# Single substitutions in a minibinder against a gammaproteobacterial response regulator

The target was a response regulator from Gammaproteobacteria, or possibly one domain of it.

Target sequence: MSEHTDILSDAERAALAAVSAPPPARPVVLVVDDNPVNSEALMLYLKSKGIDGMTADGAQEALFKLHWEPRIALMITDLRMQPEDGLYLIHKVREMQEADRAALSIIVVSGDTDVKEAVDVMHLGVVDFLLKPVDLAKLLELVKRELKLA

Starting binder sequence: SEEALRRIYEKFAKKHGVEFDEDILQAFVKVARRNPDARENPEEAFLELASYPKSIIRSYLRN

A model of the two together, with the target as the first chain:
């Protein structure tokens, strides 16, 4: 790993170390939905309750952010997404090499699903499965519980 | 500084024969600011970022 950085001078390594922002004090919730109206609305609701959030418009963007944003402590994802769906996303998260990433707390929301799909989701160890229209008070309670135990 | 990170990016791009891309540079800067593992392993971070589809990089920069 460090051999890939052998071409950097000591000054360049110091510059890398110095660019970090002050550490953020709070965990972040990642909201995943391929309709940005939905994800933005939920993120704004959470922010109004003092909870930091970010969004992703599909499985690949979500995986990118989970890889690069260590403060993400909870993911709320829709199941119906294109081109990869929410079940694909949850599988990929559970396959991540970092144990904290693989064990990420996940809340699933869906407008319509069958019993088999719901069973598959629950077998992947999600916190809860919520039907749309989402009971925002219940969602907030779940989010607070998951983040406060961190 | 961002200028120092640009020079580091350019070194990696030259070493690996990767064509310069302003969007990948900005993603590299954003990742370096936010991710300690990327700061400790910047060449690996560069190589991973350079391997993503451009649409993913651009979406990350918009958020």
């Amino acid at each position: 790993m460090s051999e890939h950085t052998d071409i950097l001078s000591d000054a360049e390594r110091a510059a890398l170390a110095a660019v970090s922002a002050p550490p953020p004090a709070r965990p972040v919730v990642l909201v995943v939905d391929d309709n940005p109206v939905n994800s933005e609305a939920l993120m704004l609701y959470l922010k109004s309750k003092g909870i930091d959030g970010m969004t992703a418009d599909g499985a690949q963007e979500a995986l990118f952010k989970l890889h690069w944003e260590p403060r993400i402590a909870l993911m709320i994802t829709d199941l119906r997404m294109q081109p990869e769906d929410g079940l694909y996303l949850i599988h990929k998260v559970r396959e991540m090499q970092e144990a904290d990433r693989a064990a990420l707390s996940i809340i699933v929301v869906s407008g319509d699903t069958d019993v088999k799909e719901a069973v598959d989701v629950m077998h992947l160890g999600v916190v809860d499965f919520l039907l749309k229209p989402v009971d925002l008070a219940k969602l907030l309670e779940l989010v607070k519980r998951e983040l406060k135990l961190a | 500084s961002e200028e120092a990170l640009r020079r580091i990016y350019e070194k990696f791009a030259k070493k690996h024969g990767v064509e310069f891309d302003e969007d990948i540079l900005q993603a590299f800067v954003k990742v370096a600011r936010r991710n300690p593992d990327a700061r400790e392993n910047p060449e690996e971070a560069f190589l991973e970022l350079a391997s993503y589809p451009k649409s993913i990089i651009r979406s990350y920069l918009r958020n």

All structures and binding effects described here were computed, and none was measured.

(1) The first mutant, Y52F, removed the hydroxyl from a loop tyrosine of the binder. Y52 had no assignable contacts, because the starting design could not be placed reliably on the target. The mutant was predicted to be about as effective a binder as the start, which remained the running best. F52 lay against target F64, but this aromatic contact brought no evident benefit.

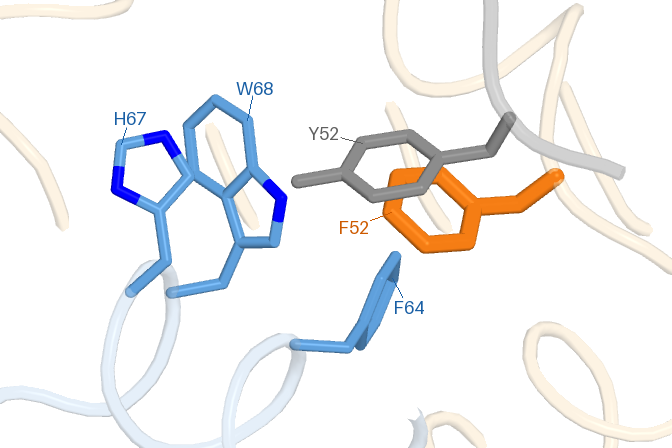
Y52F near target F64, H67 and W68, with the old side chain in gray, the new one in orange and target residues in blue, as in all close-ups. These views use one predicted model apiece and draw its polar contacts as dashes; the text follows the consensus of the predictions, so the two can differ.

(2) F12L replaced an aromatic ring in the binder's helix 1, also without defined partners, with a smaller aliphatic group. What it produced was essentially unaltered predicted binding, and it was not kept. The placement stayed uncertain, so little could be learned about the position.

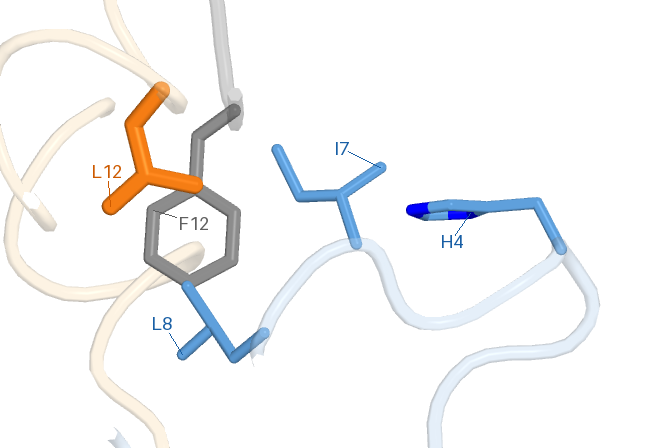
F12L with target H4, I7 and L8.

(3) A32L enlarged a helix 2 alanine whose contacts were likewise unknown. According to the prediction, the mutant bound much like the running best, and it was set aside. The added hydrophobic bulk did not settle the binder into a defined position.

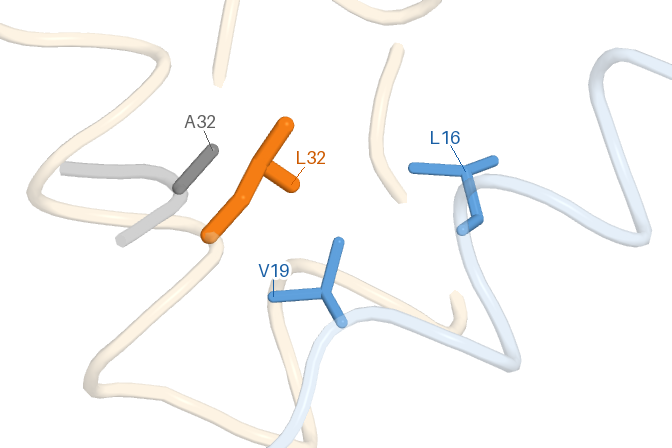
A32L with target L16 and V19.

(4) N41R put a long, positive side chain in place of a loop asparagine with no established partner. Predicted binding was largely unaffected, and the start was retained. R41 formed no persistent contact with the target, which may explain the lack of effect.

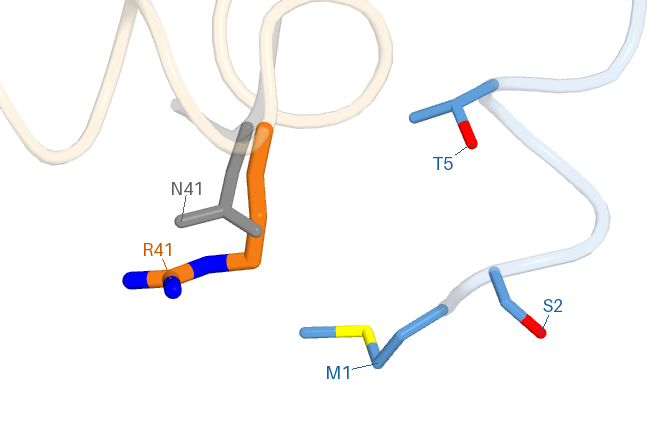
N41R with target M1, S2 and T5.

(5) P42S exchanged a rigid proline in helix 4, again without assignable contacts, for a small polar residue. The result was approximate parity in predicted affinity, and the substitution was dropped. How the binder sat on the target remained unresolved.

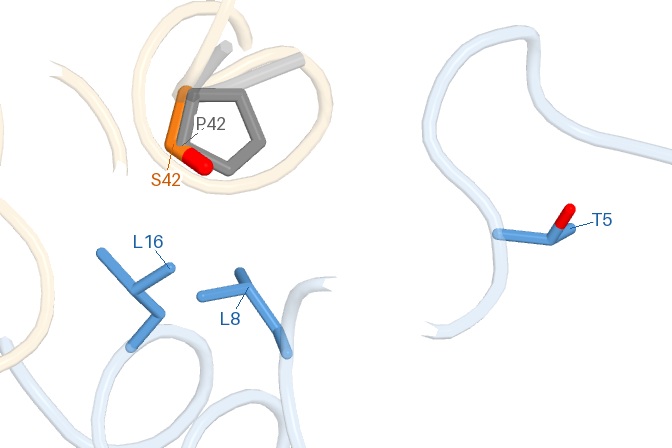
P42S with target T5, L8 and L16.

(6) I56H introduced a polar ring in helix 5, where the isoleucine had no defined contacts. With this substitution, predicted binding improved, and the mutant became the running best. The binder now had a credible placement, with H56 resting on target Q60 and E61. Histidine can both pack and form hydrogen bonds, so it probably suited these polar neighbors better than a purely hydrocarbon side chain.

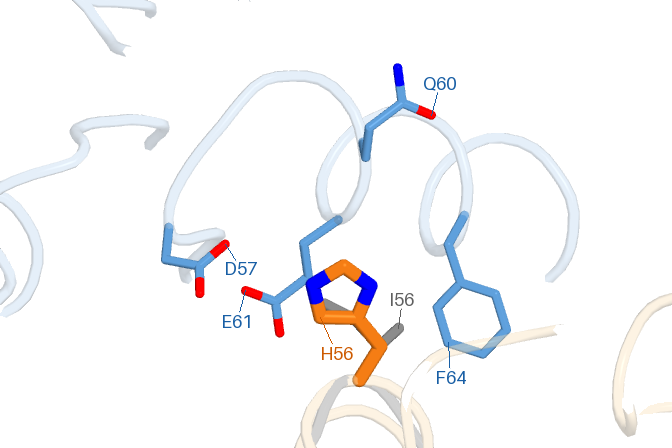
I56H with target D57, Q60, E61 and F64, the previous binder being superposed on the mutant's pose.

(7) N63Q lengthened the binder's C-terminal residue, which lay against M54 in a target strand. The mutant was predicted to be a stronger binder than the running best and replaced it. Q63 kept the M54 contact and added hydrogen bonds to the backbone and side chain of target T55 and to target K65. The extra methylene probably brought the amide within reach of these groups. Elsewhere, binder K11 gained contact with target I7, while binder I57 lost contact with target F64.

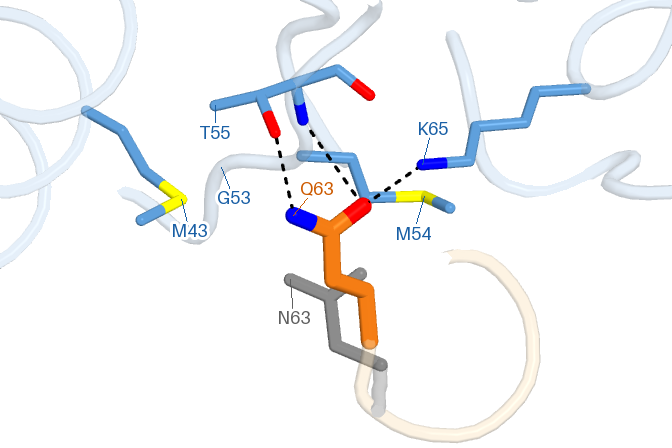
N63Q with target M54, T55 and K65.

(8) L49I moved the branch point of a helix 4 side chain that grazed target F64 and W68. It left predicted binding about the same and was not adopted. I49 brushed only W68, while binder I57 regained contact with target F64. These small shifts in hydrophobic packing may have offset one another.

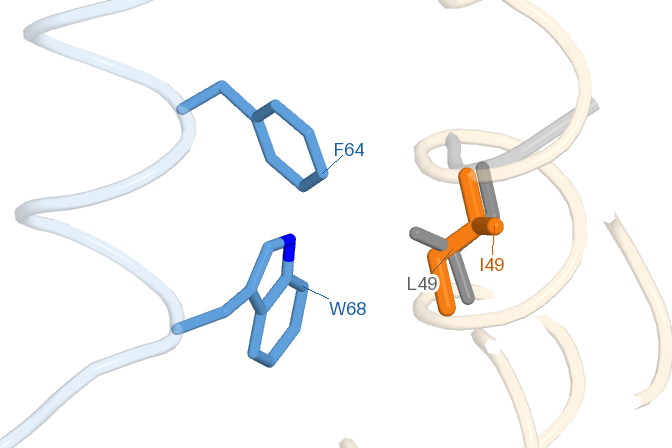
L49I with target F64 and W68.

(9) F12L was tested again, now in a binder whose F12 packed against target I7 and L8. According to the prediction, it bound about as well as the running best, and F12 was retained. L12 kept the contact with I7 but not that with L8, suggesting that a smaller hydrophobic group was sufficient here.

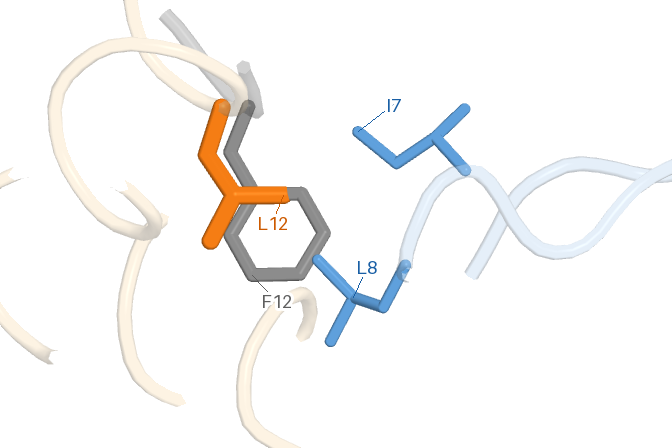
F12L with target I7 and L8.

(10) K11V shortened and neutralized a lysine in helix 1. K11 had packed against target I7 and E12, hydrogen-bonded to the I7 backbone and formed a salt bridge with E12. Predicted binding was diminished, and the mutant was rejected. V11 touched target I7 and L8, and binder K15 lost its hydrogen bond to the backbone of target T5. Hydrophobic packing apparently could not replace the lysine's polar interactions.

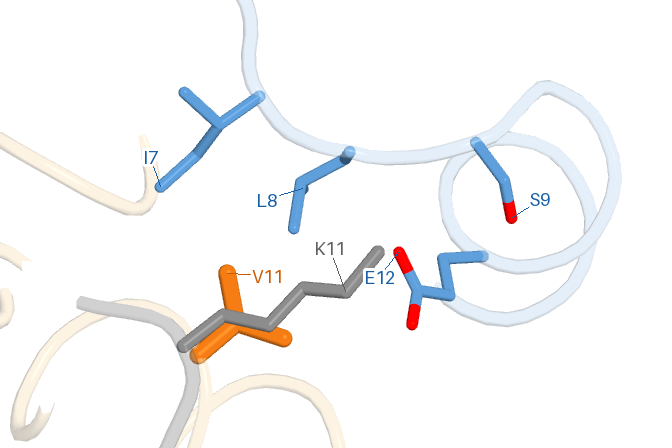
K11V with target I7, L8 and E12.

(11) S59I placed a branched hydrophobic residue in helix 5, where the serine hydrogen-bonded to target E61 and K65. The result was a large loss of predicted affinity, and S59 was kept. The mutant could no longer be positioned reliably. Isoleucine probably both removed the hydrogen bonds and crowded the charged side chains that had shared them.

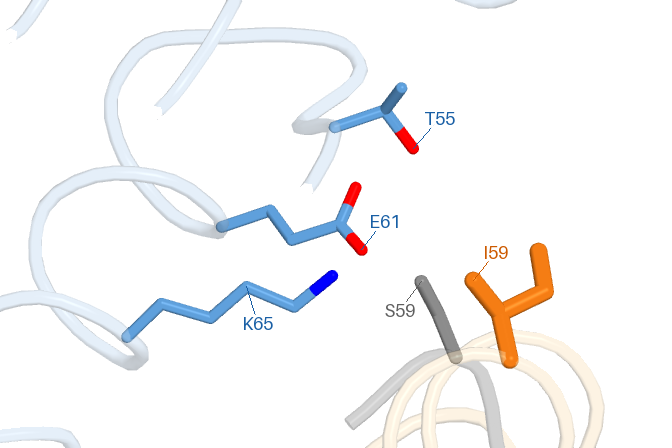
S59I with target E61 and K65.

(12) H56I restored the original residue at a position where histidine now contacted target E61 and F64. With this reversal, predicted binding worsened, so H56 stayed. I56 lay against target Q60, E61 and F64, and binder I57 also reached F64. A shortage of packing was therefore an unlikely cause. As with mutant 6, the result suggested that this partly acidic surface preferred a polar side chain.

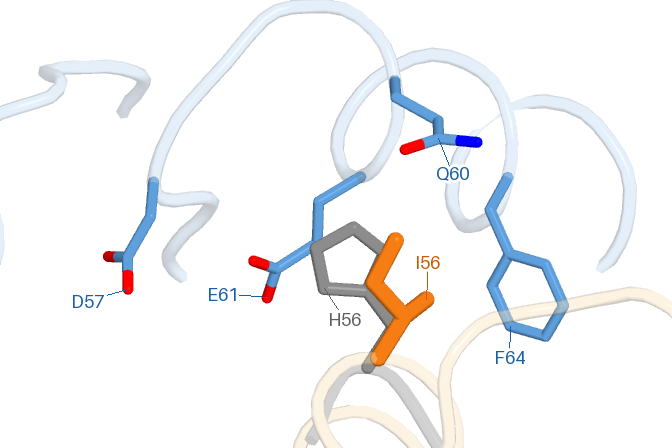
H56I with target Q60, E61 and F64.

(13) D37Q neutralized a helix 3 aspartate that sat close to the similarly charged target E98. The mutant was predicted to be a stronger binder and became the running best. Q37 packed against target W68, although binder K15 lost its hydrogen bond to the target T5 backbone. Relief of repulsion and contact with the tryptophan ring may both have contributed, but one substitution could not separate them.

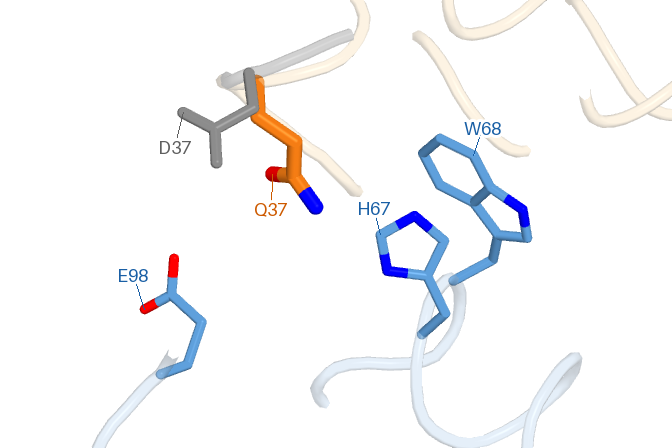
D37Q with target H67, W68 and E98.

(14) E40I replaced a helix 3 glutamate that made only marginal contact with target R13. It produced far weaker predicted binding and was discarded. I40 grazed R13 in much the same way, so the contacts did not explain the loss. Longer-range attraction to the arginine, or an effect on the binder's own fold, may have been involved.

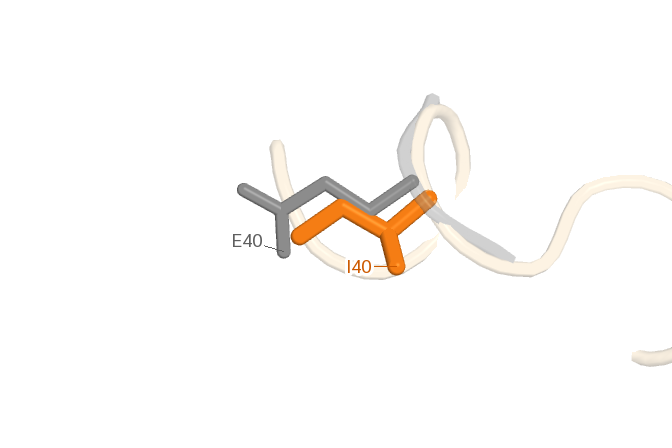
E40I, with no target residue near enough to be drawn.

(15) L5K introduced a charge in helix 1, where the leucine packed against L16 and V19 of a target helix. According to the prediction, the mutant bound far worse than the running best, and L5 was retained. K5 made only glancing contact with those residues. The likely cause was lost hydrophobic packing, since a charged amine is costly to bury against nonpolar side chains.

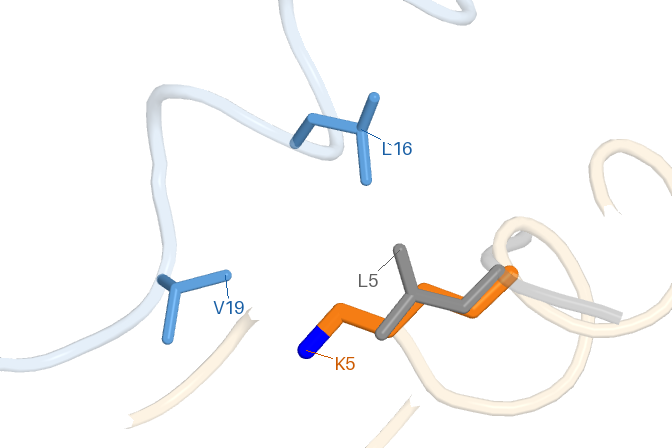
L5K with target L16 and V19.

(16) R34L removed a positive charge from helix 2. R34 had formed a salt bridge with target E69 and packed on target P70, but it also lay near the positive target R71. Predicted binding was enhanced, and the substitution was kept. L34 preserved the P70 contact, and binder K15 recovered its hydrogen bond to the target T5 backbone. Nonpolar packing on the proline and removal of the arginine pairing apparently outweighed the lost salt bridge, even though binder K30 now approached target R71.

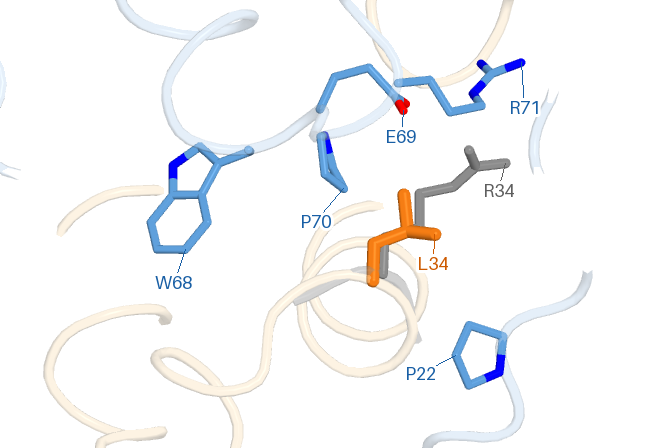
R34L with target E69, P70 and R71.

The best design overall was mutant 16, which carried R34L/D37Q/I56H/N63Q. It was predicted to bind far better than the start, and its modelled interface was well defined.

Final binder sequence: SEEALRRIYEKFAKKHGVEFDEDILQAFVKVARLNPQARENPEEAFLELASYPKSHIRSYLRQ

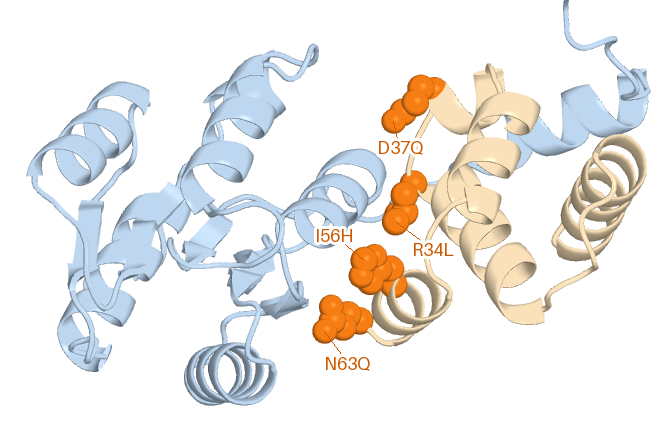
The final complex, with the target in pale blue, the binder in pale orange and side chains that differ from the start as orange spheres.

The predictions favored hydrophobic cover of the target's N-terminal region. Binder L5, I8 and F12 lay across target I7, L8, L16 and V19. Position 5 appeared to need a nonpolar side chain, whereas position 12 accepted leucine as well as phenylalanine. Beside this patch, position 11 favored a long, positive residue able to reach target E12 and the I7 backbone.

Target F64 and W68 formed an aromatic center to the modelled interface. Binder V31, N35, Q37, A38, A45, E48 and Y60 surrounded W68, while L49, Y52, H56 and Y60 covered F64, although most of these positions were not varied. Nearby, the predictions favored a neutral amide at position 37 and leucine at position 34, against target P70.

At the binder's C-terminal end, the predictions favored polar side chains. These were histidine at position 56, which hydrogen-bonded to target D57 in the final model, a small hydroxyl at 59 for target E61 and K65, and glutamine at 63, long enough to reach target T55 and K65.

The predictions disfavored a charge against target L16 and V19, and like charges at binder positions 34 and 37, near target R71 and E98 respectively. They also disfavored branched hydrophobic residues in place of binder K11, H56, S59 or E40, the last of which mattered despite having almost no direct contact with the target.